# Editing a helical minibinder against a Leotiomycetes protein

A lone aspartate supplies the only acidic side chain in a largely hydrophobic, helical site on efficient mitochondria targeting-associated protein 19 from Leotiomycetes, the target of this 64-residue minibinder. All structures were predicted and all binding outcomes inferred from them, with nothing measured.

Target: MATTILSRKRDLAYMIHFSISLPLMFLMDLQAIYPPAIVPGFMKALEGWYIENYHDQFFVTKPAFFQAFIASEILYQAPAMVIALRLLYTDSPKVPLVLLPYSMLIFATTATCMFEYSFWDIPLQQKIDLTTLYGPYLAISAFMFGDMSIRLNNVINAATTKLSSQSLSRLSRKDQ

Starting binder: DDDDELREALIEFVRPWMEYAIRRSARLYQKAVDDGASDEKKFAVLFPAFVQIRHYSGLLFLLQ

Structure prediction before any mutation:
């Protein structure tokens, strides 16, 4: 009886997050590249309402750096989420190998968007409303980065201690 | 211990953001109802609210 997914609360939370975020990414973020003819009516209504009520100019003007971030969703983030789900489900010690760079990318891209809209000539209230959407994503990515850094550090510390112990044991035998 | 104090401070920092997001979403939904909006438009209000609440709930769960 190894650890269960329920006894690993952080890994469970990450699995739930990825299982929901991956489909939502294809439904919402990739609308920028889908031909309008294939987009279901309810998705068009969602995007229209979102722009109207949150004033998210990224979905209107679609600047080049924003399009690069969307490309990273297809090329990197989606594959990384799929791999992470498998690694989390199997309780693999390799999870930080995927999630550390993933979380850094999410933090950097989200922070870039938040920094950009902080300079928009719009009322402070609209910036606050955008922060209710972007802020928790920034916070989750920061938490994940810290968690994965700690896990990696623990693996390195354990390996370093083991190597030191092996070296001392070898030196003790040589003195005999 | 020291980790418990930091964890509690972070939870209390996040809580007002979640409460504001919920109140704002409720106001937007009530406005849609008062305006006689279609079921499709009312869903369009609720869907982003669900996404926000899920993110805040996930964040608060991670902080425990």
């Amino acid at each position: 009886m190894a650890t269960t997914i329920l006894s690993r609360k952080r890994d469970l939370a990450y699995m739930i997050h990825f299982s929901i975020s991956l489909p939502l990414m294809f439904l919402m973020d990739l609308q920028a590249i889908y031909p309008p003819a294939i987009v279901p009516g309810f998705m068009k209504a969602l995007e229209g309402w979102y722009i109207e009520n949150y004033h998210d100019q990224f979905f209107v003007t679609k600047p080049a750096f924003f399009q690069a971030f969307i490309a990273s969703e297809i090329l990197y983030q989606a594959p990384a989420m799929v791999i992470a789900l498998r690694l989390l489900y199997t309780d693999s010690p390799k999870v930080p190998l995927v999630l550390l760079p993933y979380s850094m990318l999410i933090f950097a891209t989200t922070a870039t968007c938040m920094f950009e809209y902080s300079f928009w000539d719009i009322p402070l209230q609209q910036k606050i409303d955008l922060t209710t959407l972007y802020g928790p994503y920034l916070a989750i990515s920061a938490f994940m980065f810290g968690d994965m850094s700690i896990r990696l550090n623990n693996v390195i510390n354990a390996a370093t201690t083991k190597l030191s112990s092996q070296s001392l044991s070898r030196l003790s035998r040589k003195d005999q | 211990d020291d980790d418990d104090e930091l964890r509690e401070a972070l939870i209390e920092f996040v809580r007002p953001w979640m409460e504001y997001a919920i109140r704002r979403s409720a106001r937007l939904y009530q406005k849609a109802v008062d305006d006689g909006a279609s079921d499709e438009k009312k869903f369009a209000v609720l869907f982003p609210a669900f996404v926000q609440i899920r993110h805040y709930s996930g964040l608060l769960f991670l902080l425990q």

Binder helix 1 lay against the region around that aspartate, target D129, while helix 2 ran from target W49 toward the target's N-terminal helix. Each round applied script-chosen edits to the running best and was compared with it. Edits were carried forward only where stated.

## The face of helix 2

Round 1 combined F47→M and L59→K. Binder F47 had rested against target L24, M28 and L46, and L59 against target A139 and I140. Predicted affinity fell steeply, and the binder could not be placed reliably. A charge among nonpolar neighbours was a plausible cause, although the methionine may also have contributed.

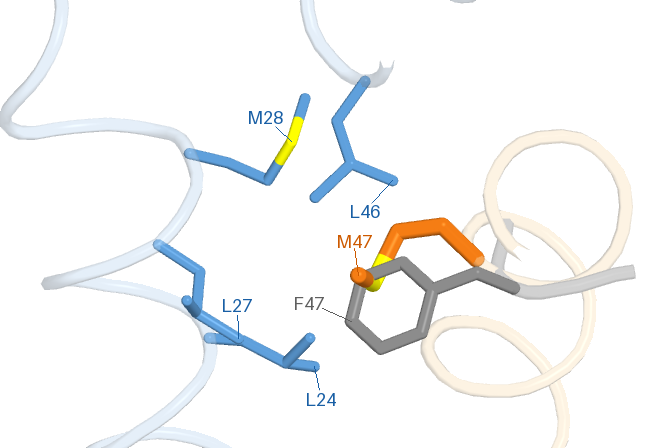
F47→M near target L24, L27, M28 and L46, with the old side chain gray, the new one orange and target residues blue. These views use one predicted model apiece and draw its polar contacts as dashes; some don't hold up in repeat predictions, and the text doesn't count them.

Round 2 made R54→Y and Y56→F. Binder R54 had touched target I20, while Y56 had met target P136 and hydrogen-bonded to the T132 backbone. The modelled interface improved, and both edits were kept. Binder Y54 lay against target I20 and H17, hydrogen-bonding to the histidine's side chain and backbone; F56 contacted target T132 and P136 without the former bond. A ring offering both packing and a hydroxyl probably suited H17, though neither edit was tested alone.

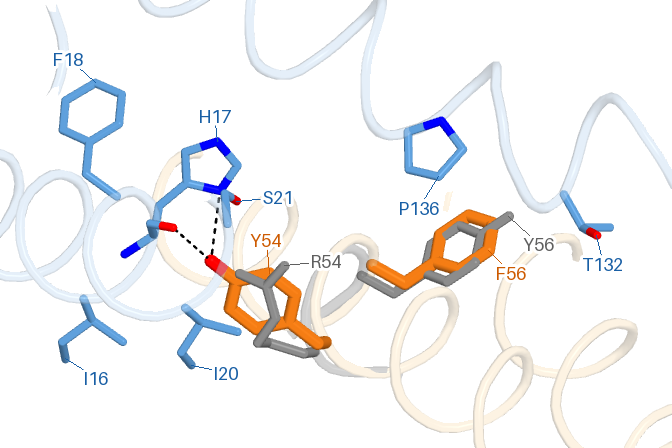
R54→Y and Y56→F with target H17, I20, T132 and P136.

Round 3 paired A44→L, at an alanine touching target W49, with Y54→V, at the binder tyrosine engaging target H17 and I20. The predicted effect was negative. Binder L44 met target A45 and L46 instead, and V54 reached only I20. Losing the hydrogen bonds to H17 was a likely cost, inseparable here from that of the larger residue at 44.

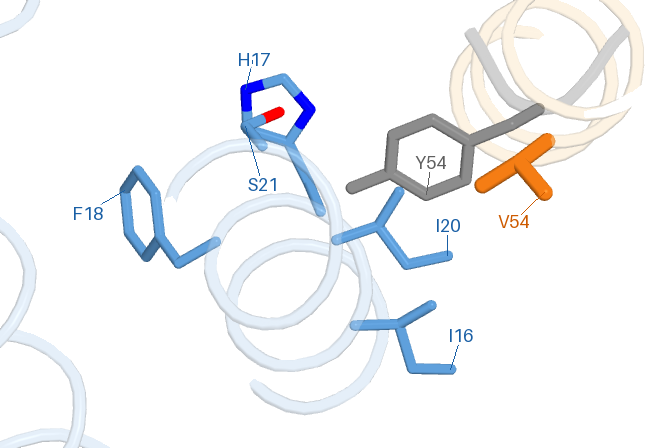
Binder Y54→V beside target H17 and I20.

## The ends of helix 2

Round 4 introduced E40→Q and L62→F. In the running best, E40 touched target W49, and L62 sat among target R10, A13, Y14 and F143. The pair was predicted to impair binding severely. Binder Q40 only grazed target F42 and A45, while F62 exchanged target R10 for I140. These modest shifts did not explain so large a decline.

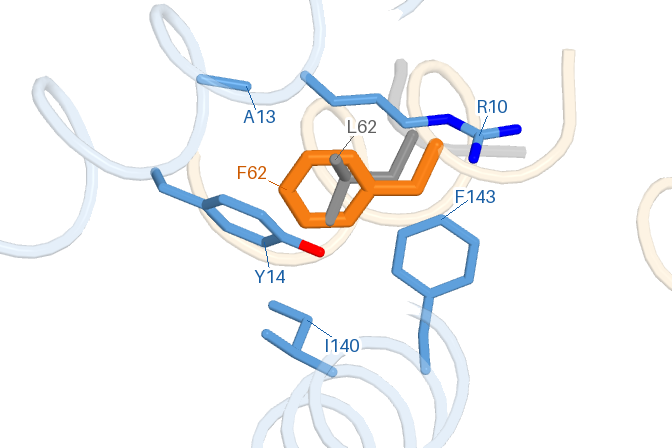
L62→F among target R10, A13, Y14, I140 and F143.

Round 5 brought together A44→L and L62→F, altering the binder's contacts with target W49 and with R10, A13, Y14 and F143, respectively. The modelled interface deteriorated sharply. Binder L44 again met target A45 and L46, and F62 retained only A13. Both phenylalanine variants fared poorly, suggesting that a rigid ring fitted position 62 less readily than leucine, although each carried a second edit.

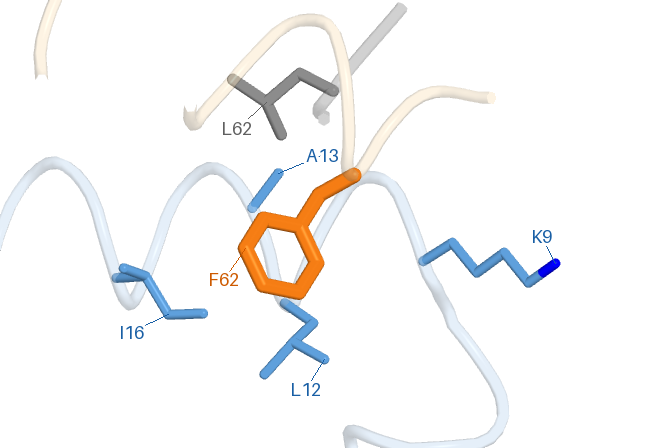
L62→F near target K9, L12, A13 and I16, with the old binder laid onto the new pose.

## The polar centre

Round 6 made V14→T and Q52→P. Binder V14 had no consistent target contact, whereas Q52 hydrogen-bonded to target Y54 and T132 and touched L133. Predicted affinity fell. Proline stayed against T132 and L133 but formed neither bond. That loss, or the poor fit of proline and threonine in helices, could have been responsible.

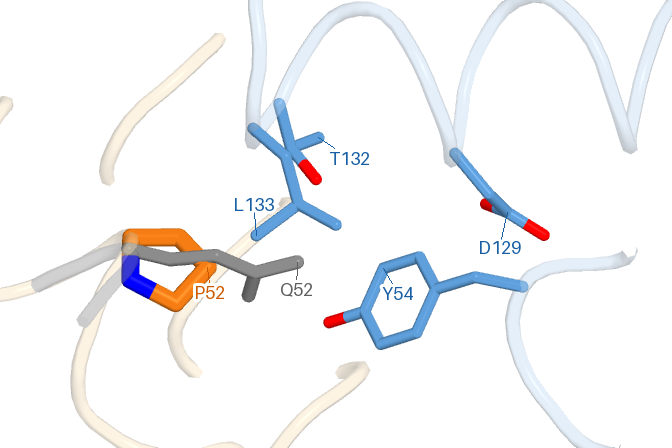
Q52→P with target Y54, D129, T132 and L133.

In round 7, R24→Y replaced an arginine that formed a salt bridge with target D129 and a hydrogen bond to the N53 backbone, and F50→V replaced a ring lying on target I20. The edits were predicted to destabilize the complex greatly. Binder Y24 kept the backbone bond and touched target Y54 and D129, but could not pair with the charge; V50 made no lasting contact. Either loss may have mattered.

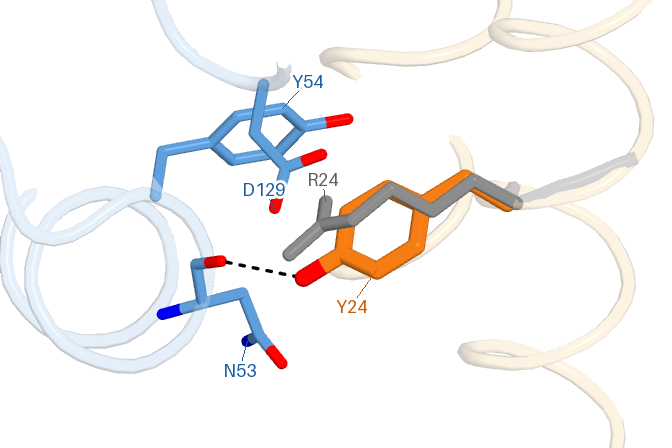
R24→Y beside target N53, Y54 and D129.

Round 8 combined E40→D, at the glutamate touching target W49, with Q52→P, at the glutamine bonded to target Y54 and T132. Predicted affinity was essentially unchanged, and the running best stood. Binder D40 lost contact and P52 again lacked both bonds, while R24 gained one to target Y54, perhaps compensating. Proline was thus tolerated in this setting and could not simply be blamed for round 6.

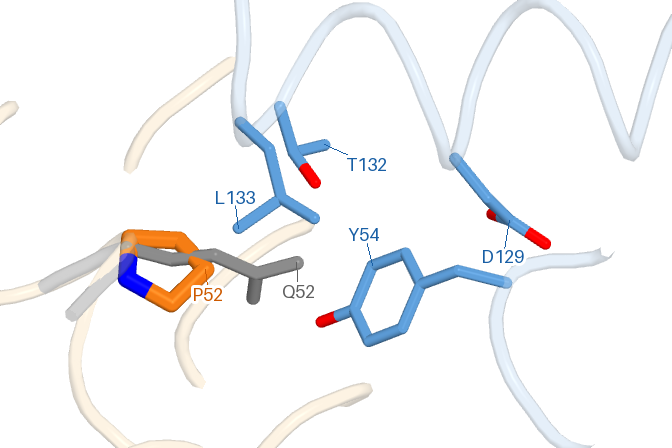
Q52→P near target Y54, D129, T132 and L133.

## The flanks of helix 2

Round 9 made F47→V and F61→Y, at binder rings contacting target L24, M28 and L46, and target K9 and A13, respectively. Predicted affinity rose, and both edits entered the running best. Binder V47 kept only L46, but V51 now reached target L24, and binder L28 and P48 met target W49. Y61 retained its partners. A smaller residue at 47 may have let its neighbours settle closer, although the new hydroxyl at 61 could also have helped.

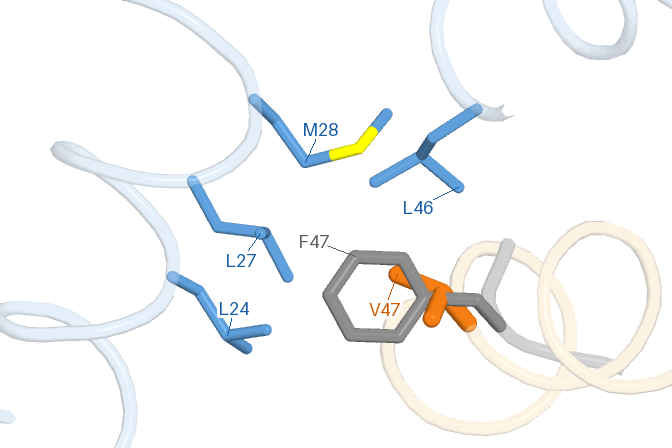
F47→V with target L24, L27, M28 and L46.

Round 10 introduced V45→W and Y61→W. The valine had touched target W49, and the tyrosine target K9 and A13. The modelled interface deteriorated. Both tryptophans kept those partners without adding any, while binder K41 lost target W49 and P48 lost target Y54. The extra bulk may have disturbed nearby packing.

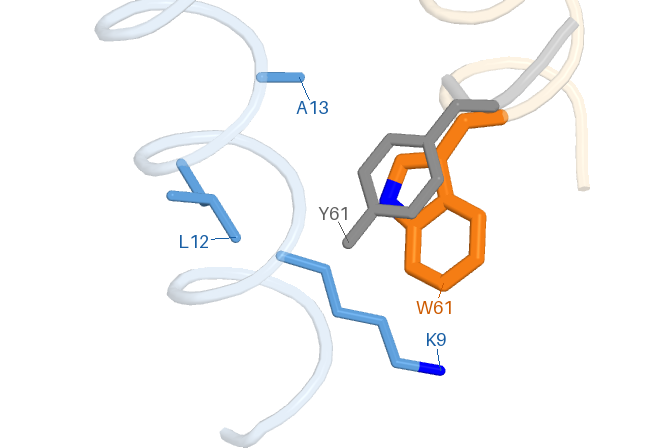
Y61→W beside target K9, L12 and A13.

## Helix 1 and the aspartate

Round 11 paired Y20→F with R24→K. Binder Y20 had hydrogen-bonded to target Q125 and D129 while lying on I128 and T132; R24 had engaged target D129 and the N53 backbone. The predicted effect was strongly negative. Lysine preserved the salt bridge and backbone bond, but F20 touched only I128, and binder Q52 lost its bond to target Y54. The missing hydroxyl was the likelier cause, though lysine's different geometry could not be excluded.

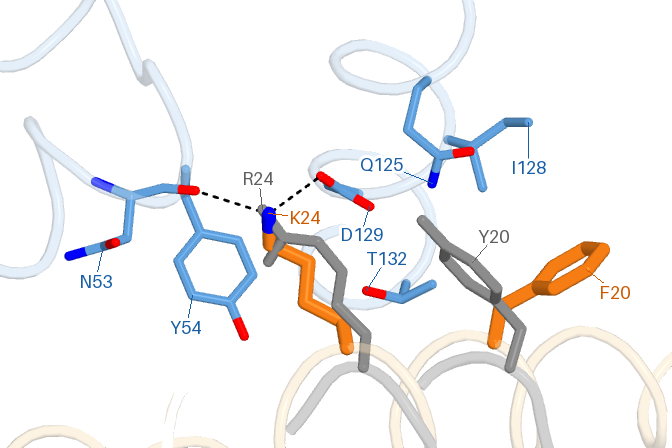
Y20→F and R24→K with target N53, Y54, Q125, I128, D129 and T132.

Round 12 enlarged two binder residues through A21→L and V47→L, which had touched target T132 and L46, respectively. Predicted affinity dropped sharply, and no dependable binding arrangement emerged. Crowding at either position was possible, but there were no contacts from which to judge.

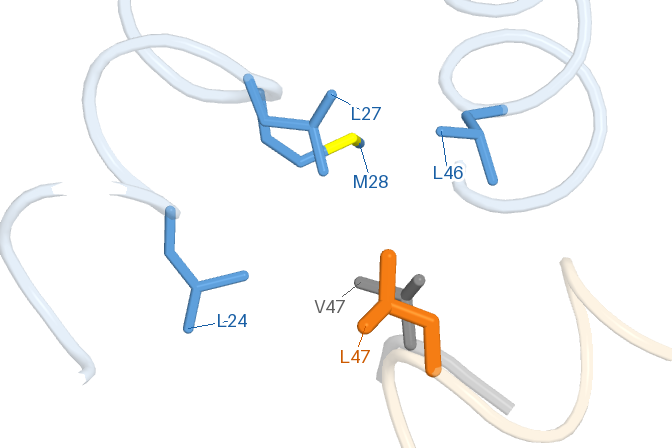
V47→L near target L24, L27, M28 and L46.

Round 13 combined R24→Y, at the salt bridge to target D129, with L59→F, at the leucine against target A139 and I140. This was predicted to impair binding greatly. Binder F59 kept both partners, whereas Y24 again held the target N53 backbone without a salt bridge. Together with round 7, this pointed to a need for positive charge at 24, though neither round isolated the edit.

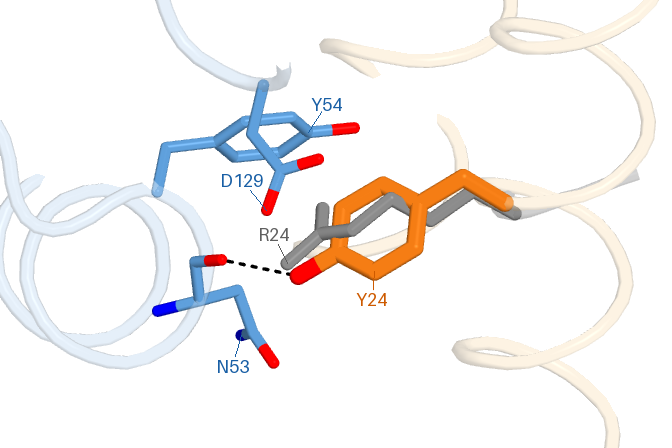
R24→Y with target N53, Y54 and D129.

Round 14 made Y20→R and L59→K, replacing the tyrosine bonded to target Q125 and D129 and the leucine on target A139 and I140. The predicted effect was severely negative, leaving the binder's position uncertain. As in round 1, lysine may have been costly to bury on a nonpolar patch, and an arginine near D129 did not rescue the design.

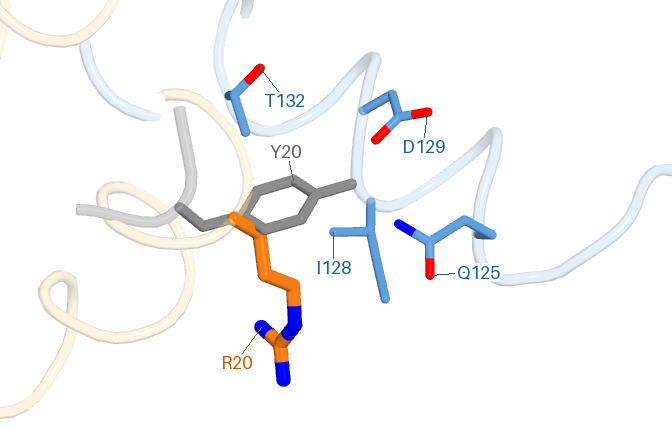
Y20→R near target Q125, I128, D129 and T132, with the variant laid onto the earlier design's pose.

## Small residues along helix 2

Round 15 tested G58→F alone, at a binder glycine with no regular target partner. Predicted affinity held about level, and the edit was not kept. The ring reached target A13, Y14, H17 and I140, but binder Y61 lost target K9, and L62 lost target R10 and A13. The new packing apparently came at its neighbours' expense.

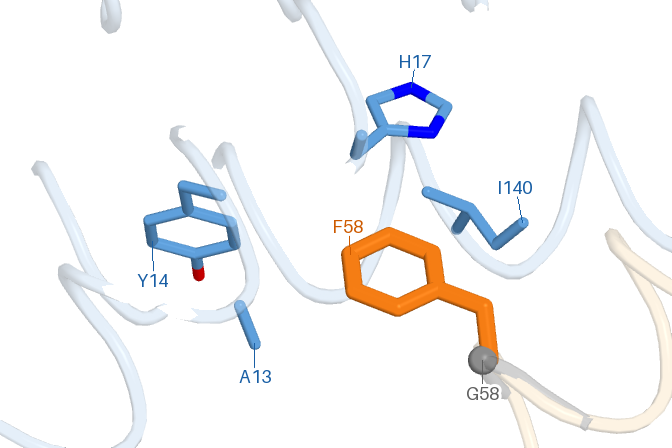
G58→F among target A13, Y14, H17 and I140.

Round 16 made the single edit P48→V, at a binder proline resting on target W49 and Y54. It was predicted to stabilize the complex and was retained. Valine kept both partners and added target L133, while binder R24 gained a hydrogen bond to target Y54. The branched side chain probably filled this hydrophobic space better, and restoring a backbone NH may have steadied helix 2.

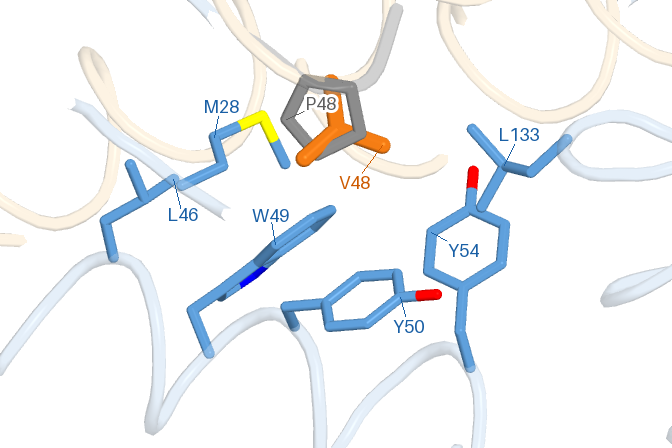
P48→V with target W49, Y50, Y54 and L133.

## The whole interface

The best design overall carried F47→V, P48→V, R54→Y, Y56→F and F61→Y. Its predicted binding was far better than that of the starting design, and its interface was modelled with confidence.

Final binder: DDDDELREALIEFVRPWMEYAIRRSARLYQKAVDDGASDEKKFAVLVVAFVQIYHFSGLLYLLQ

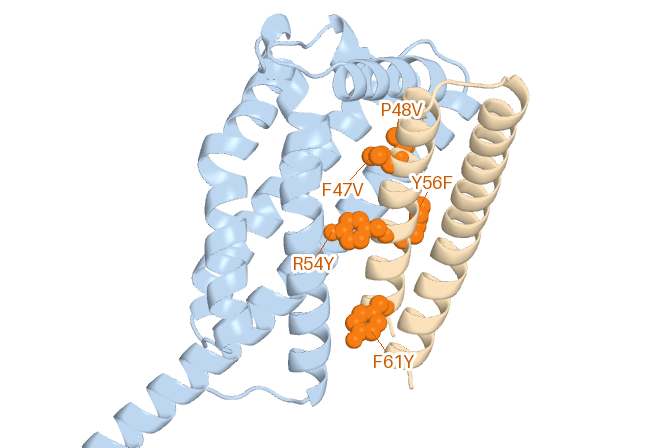
The final complex, with the target pale blue, the binder pale orange and side chains that differ from the start as orange spheres.

On binder helix 1, the predictions favored tyrosine at 20 and arginine at 24, presenting a hydroxyl and a positive charge to target D129, with W17 and a small A21 against target T132. On helix 2, they favored compact nonpolar residues at 44, 45, 47 and 48 around target L46 and W49, a hydrogen-bonding tyrosine at 54 for target H17, aromatic rings at 56 and 61, and leucines at 59 and 62. Glutamine at 52 supplied hydrogen bonds but was dispensable in one setting.

The predictions argued against lysine at 59, removal of the hydroxyl at 20 or the charge at 24, and added bulk at 21, 44, 45, 47 or 62, as well as tryptophan at 61. These cautions all came from paired edits, so each is an inference about its position.